Designing a minibinder for a Campylobacter DUF177 domain protein

The target is a DUF177 domain protein from Campylobacter, possibly a single domain of it: MKIRFDRLSAIPINFESSIDEVKFSGNIKKFSLNLAKCDGYLTGKLDHICDSCGADIVLNLNEELNLYLSDGIYKDKDDELSNTIEFYNGQIDTDEILISELEAYKSDYFYCDKCKILKGE

Its site combines a helix rich in acidic residues, a neighbouring strand and the surrounding loops. Every structure and binding outcome here is a prediction, with no experimental measurement behind it.

The starting binder has 65 residues: GKRFELTPAIIRGKERYKLNVYDPNRPKPYVLVISADGNRLSRRPKFGLSIREIREIFLELLRRQ

Predicted structure:
Amino acid sequence: MKIRFDRLSAIPINFESSIDEVKFSGNIKKFSLNLAKCDGYLTGKLDHICDSCGADIVLNLNEELNLYLSDGIYKDKDDELSNTIEFYNGQIDTDEILISELEAYKSDYFYCDKCKILKGE
Amino acid sequence: GKRFELTPAIIRGKERYKLNVYDPNRPKPYVLVISADGNRLSRRPKFGLSIREIREIFLELLRRQ
Repeated sequence: MKIRFDRLSAIPINFESSIDEVKFSGNIKKFSLNLAKCDGYLTGKLDHICDSCGADIVLNLNEELNLYLSDGIYKDKDDELSNTIEFYNGQIDTDEILISELEAYKSDYFYCDKCKILKGE
Repeated sequence: GKRFELTPAIIRGKERYKLNVYDPNRPKPYVLVISADGNRLSRRPKFGLSIREIREIFLELLRRQ
């Protein structure tokens, strides 16, 4: 879903994006002059591989996703506690956010049931 | 200590870059997806990098491509 930054207001708008069996949905509102706030959820099923043995697994996503969306270069903020995405050309693309968030999510460690028992996790 | 690697990737039919961030204590890299034109730079607190640092690293590695 493509959203023009200059059309955002303090009233949140709903959005939805999907890839295969994964959905990214929530709302976006103007936060400040150059920032929007995205409050969303990443839900569904994601095919993945066990990080220990390489077995095929299915991840069940149920993740809250709270982002600041910066219209251009993000500056005057060194708060390392907040997730921030810069976008350019005045347009937010929630499909692109979904792609990048899934790749970041997959960079964590995941294990099949057998390997969970062996690792005690 | 972090090491960085930039690789081109095609994800959902579009050209992108994957920025791999290797931490000495973590064999699996953290992954950031960046559009081919450098749009949609992201910062995540768990990576320990500011968005300015990510931008500088991306531009330097892109120059070496």

Each mutant is compared with the parent sequence, the best design so far, and its mutations carry forward only if it becomes the new parent.

1. What does K28R+L41P+R43Y do, in two binder loops and strand 4? It is predicted to impair binding. R28 keeps the salt bridge to target D51 but loses the lysine's packing and its bond to target Y109. P41, lacking an amide hydrogen, loses the backbone bond to target E86, and Y43 loses that to target T84. Any of these could be responsible.

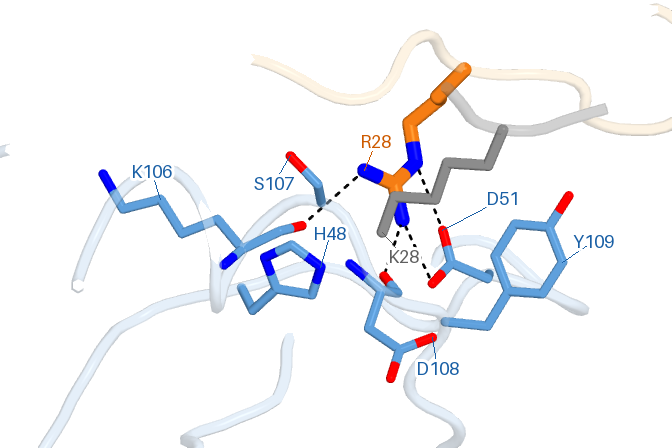
K28R near target D51 and K106 to Y109, with the old side chain gray, the new one orange and target residues blue. Dashes in these pictures mark polar contacts in a single prediction; only those that persist from model to model count as bonds in the text.

2. How about Y30R+R40N+P45N, in strand 3 and the loops flanking strand 4? Predicted binding improves, and this becomes the parent sequence. Binder N40 trades a salt bridge with target E96 for contact with target F87, while N45 replaces proline's packing with a backbone hydrogen bond to target N83. Position 30 still only grazes target S107, but its neighbour V31 gains a backbone bond there. The credit belongs to the set.

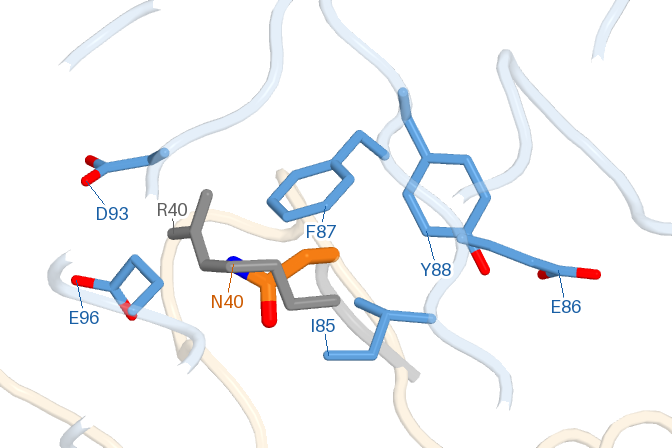
R40N beside target I85, F87 and E96.

3. Does K18R+R43A+F47R make a difference? Predicted binding is about the same. On binder strand 2, R18 preserves the salt bridge to target E103, and A43 keeps its backbone pairing with target T84, a bond that needs no long side chain. Binder loop residue R47 adds a salt bridge to target D108, yet the combination brings no net gain.

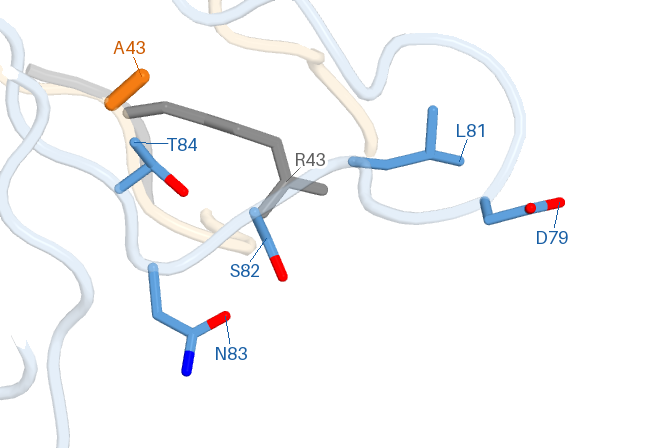
R43A beside target S82, N83 and T84.

4. What follows from I11Y+N39V+S42M? These mutations are predicted to impair binding. Y11, on binder strand 1, gains a hydrogen bond to target E103, and M42 reaches target S100. However, binder loop residue 39 loses its backbone pairing with target Y88, which may outweigh the added contacts.

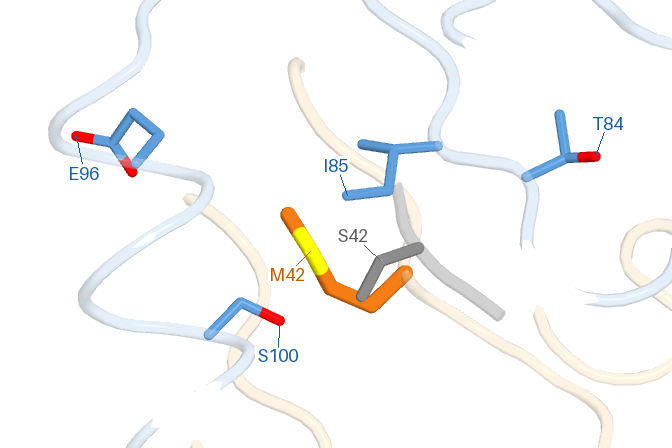
S42M near target I85 and S100.

5. And R12F+K18N+K46L? Binding is predicted to suffer. In the binder's loops, F12 lies against target I19 and I99 as arginine does, and position 46 stays peripheral. Neutral N18 loses the salt bridge to target E103, a plausible cause, although binder R43 also loses its backbone bond to target T84.

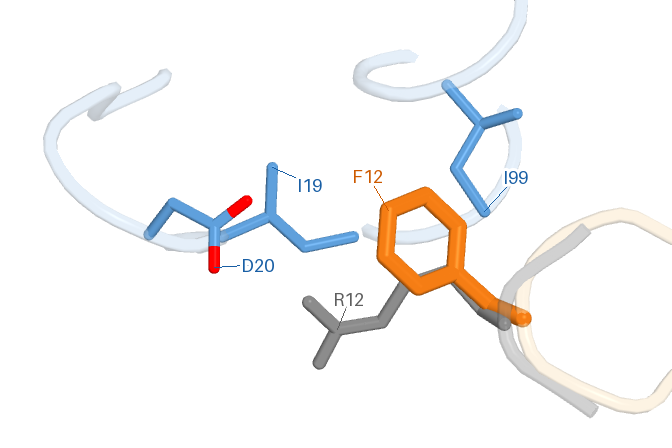
R12F beside target I19 and I99.

6. What happens when V31W enlarges a side chain on strand 3? It is predicted to impair binding. The tryptophan hydrogen-bonds to target E103, but binder K18 loses its salt bridge to that glutamate, and binder R26 loses its bonds to target S107 and D108. The bulky ring seems to gain contacts at its neighbours' expense.

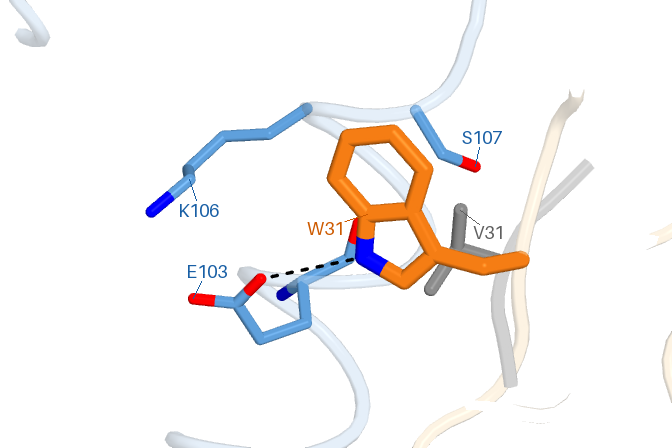
V31W among target E103, K106 and S107.

7. How does K18N+R30Q+R43T fare, with its neutral replacements? Predicted binding is impaired. Binder T43 retains backbone pairing with target T84, and Q30 remains marginal, but N18 again gives up target E103. Losing positive charge opposite an acidic surface is a reasonable explanation, though no single mutation is isolated.

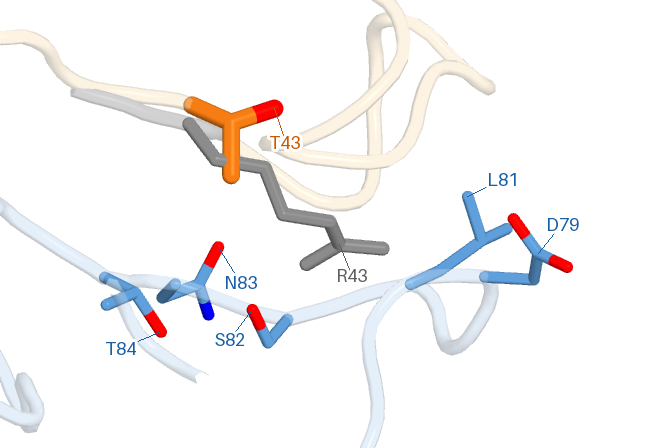
R43T near target S82, N83 and T84.

8. What about P29I, in the loop before strand 3? It is predicted to impair binding severely. The proline only brushes target S107, yet the mutant cannot be placed reliably on the target. Direct contacts do not explain this; perhaps proline's rigid ring shapes the loop that presents binder R26 and K28.

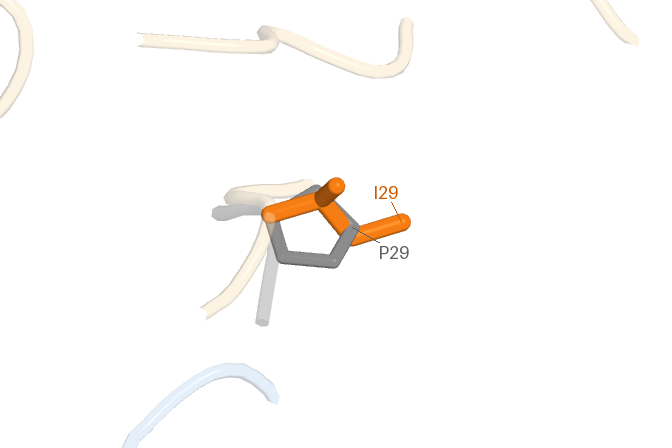
P29I, with no target residue close enough to be drawn.

9. What does R43F do on strand 4? It is predicted to improve binding, giving a new parent sequence. The phenyl ring rests against target Y88, and the backbone partner of position 43 changes from target T84 to E86. Binder L41 now pairs with target Y88, and binder S42 meets target F87. The strand appears to slide by two residues, perhaps because aromatic packing favors that alignment. Tyrosine here makes no such contact in mutant 1, but that has a different parent and a proline nearby.

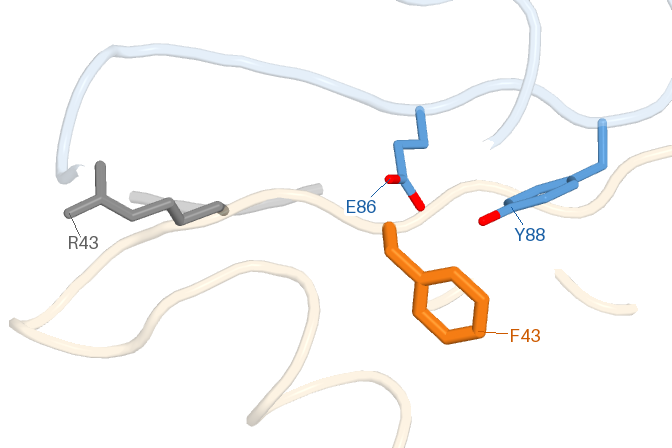
R43F beside target E86 and Y88, with the old binder laid onto the new pose.

10. Does N39D, adding a negative charge to a loop, matter? Predicted binding hardly moves. The backbone hydrogen bond to target N89 fades to a slight contact, suggesting that it contributes little in this arrangement.

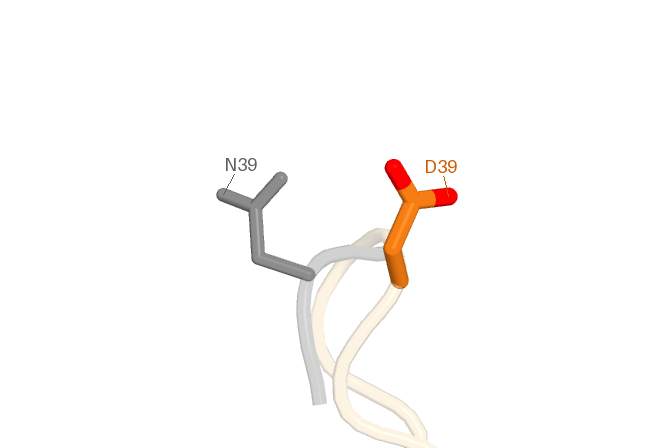
N39D, with no target residue near enough to be shown.

11. What comes of adding a hydroxyl with F43Y? Binding is predicted to stay about level. Tyrosine keeps both the backbone pairing with target E86 and the contact with target Y88, although binder R44 loses a hydrogen bond to target N83. Either ring seems to serve.

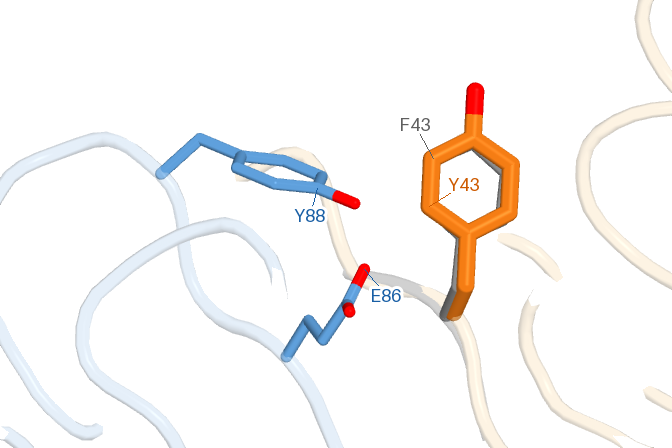
F43Y beside target E86 and Y88.

12. How does V31N, a small polar substitution on strand 3, turn out? It is predicted to impair binding. N31 keeps valine's contacts with target S107, but binder R26 and K28 lose hydrogen bonds to the target backbone at S107 and K106. Together with the tryptophan result, this suggests that compact, strand-favoring valine helps position the adjoining loop.

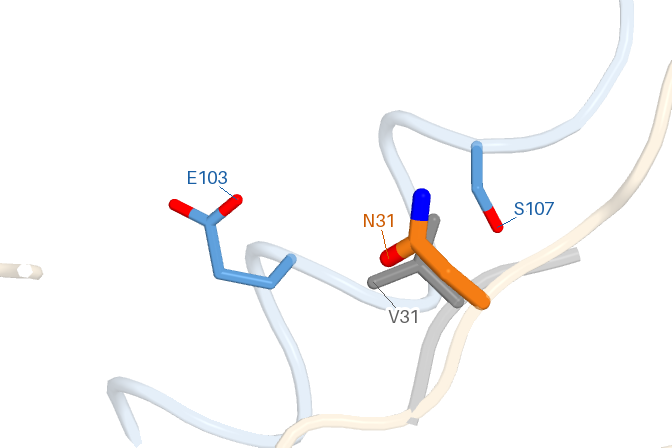
V31N near target E103 and S107.

13. And R30G, next door? Here the prediction is impaired binding. Position 30 has little contact with the target either way, but binder R26 loses its salt bridge to target D108 and its contact with target Y109. Glycine's flexibility may loosen the strand and loop, and the lost charge may also count.

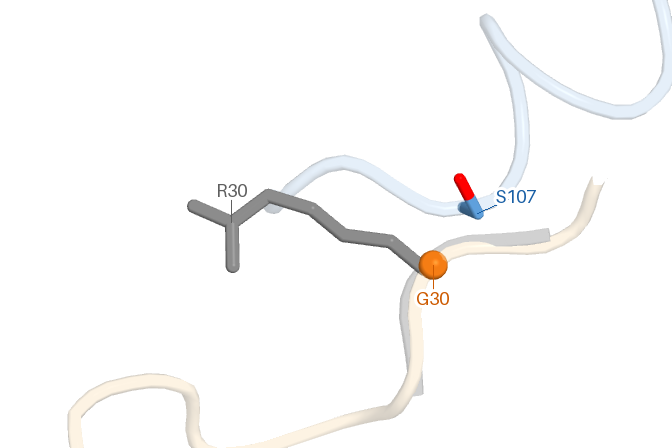
R30G near target S107.

14. What does R52H do in the binder's helix? It leaves predicted binding essentially unchanged. Neither arginine nor histidine makes a lasting contact with the target.

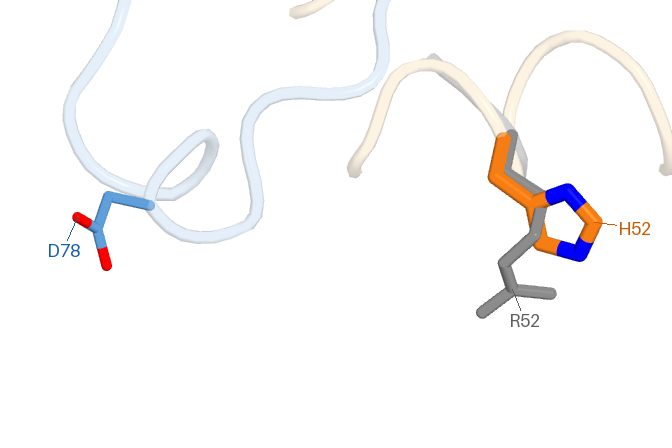
R52H with target D78.

15. What if the mutation is R52K, which keeps the charge? Predicted binding again matches that of the parent sequence. Lysine also finds no steady partner, so this position appears tolerant.

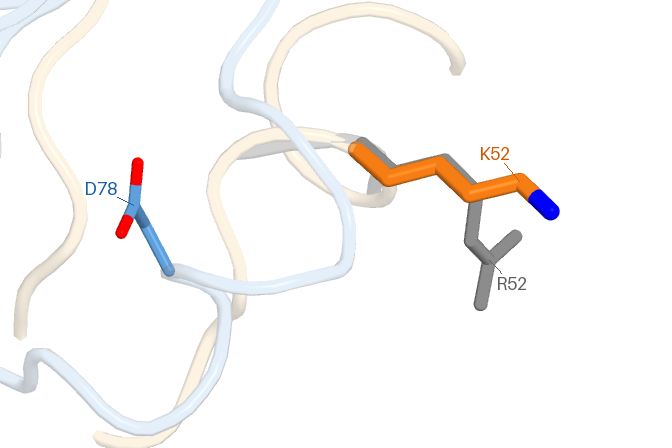
R52K with target D78.

16. What does reversing a loop charge with R12E bring? There is no appreciable change in predicted binding. Glutamate lies against target I19 and I99, as arginine and phenylalanine do. This contact probably depends on side-chain carbons more than on the charge at the tip.

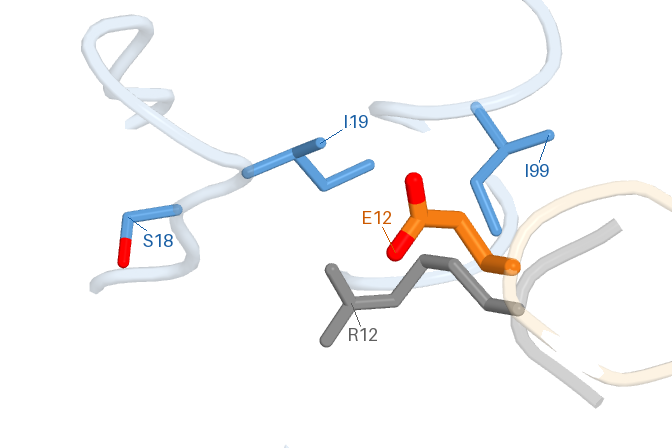
R12E beside target S18, I19 and I99.

17. How does N45K fare, just after strand 4? It is predicted to impair binding. Asparagine hydrogen-bonds to the target backbone at S82 and T84, whereas lysine makes a backbone bond to target N83 instead. Binder L41 and F43 also lose their pairing with target Y88 and E86. The short amide may therefore hold the end of the strand in alignment.

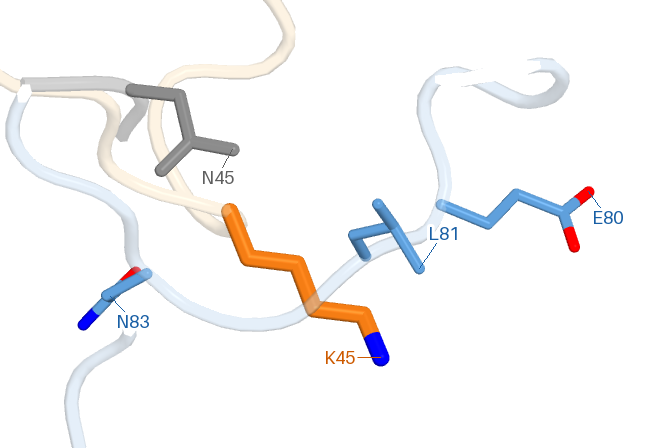
N45K near target E80, L81 and N83, with the old binder laid onto the new pose.

The best design overall is mutant 9, which carries Y30R+R40N+R43F+P45N and is predicted to bind far better than the start: GKRFELTPAIIRGKERYKLNVYDPNRPKPRVLVISADGNNLSFRNKFGLSIREIREIFLELLRRQ

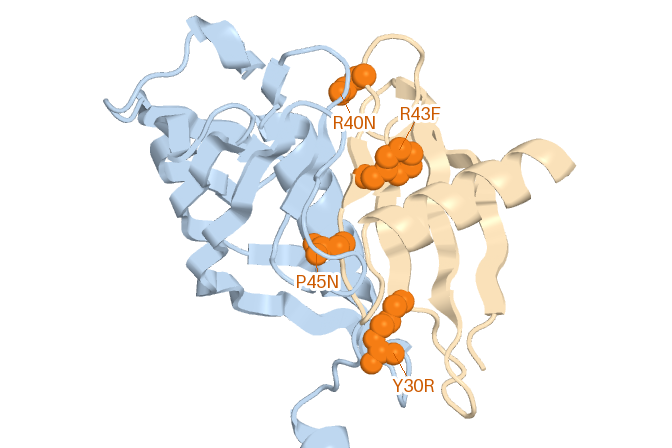
The final complex, with the target pale blue, the binder pale orange and side chains that differ from the start as orange spheres.

What, then, does this target want? The predictions favor binder residues 41 to 45 pairing their backbone along target T84 to Y88, with an aromatic ring at 43 and asparagine at 45. They also favor positive side chains facing the target's acids: binder R16, K18, R26, K28 and R55 meet target E96, E103, D108, D51 and E86 respectively, while binder R44 and K46 share target E101. Compact nonpolar V31 and V33 on the binder fit against the target helix.

Binder positions 12 and 52 appear to leave room for variation. The predictions argue against replacing binder P29, putting glycine at 30 or a bulky or polar residue at 31, and adding side-chain contacts at the cost of strand pairing or the K18 salt bridge.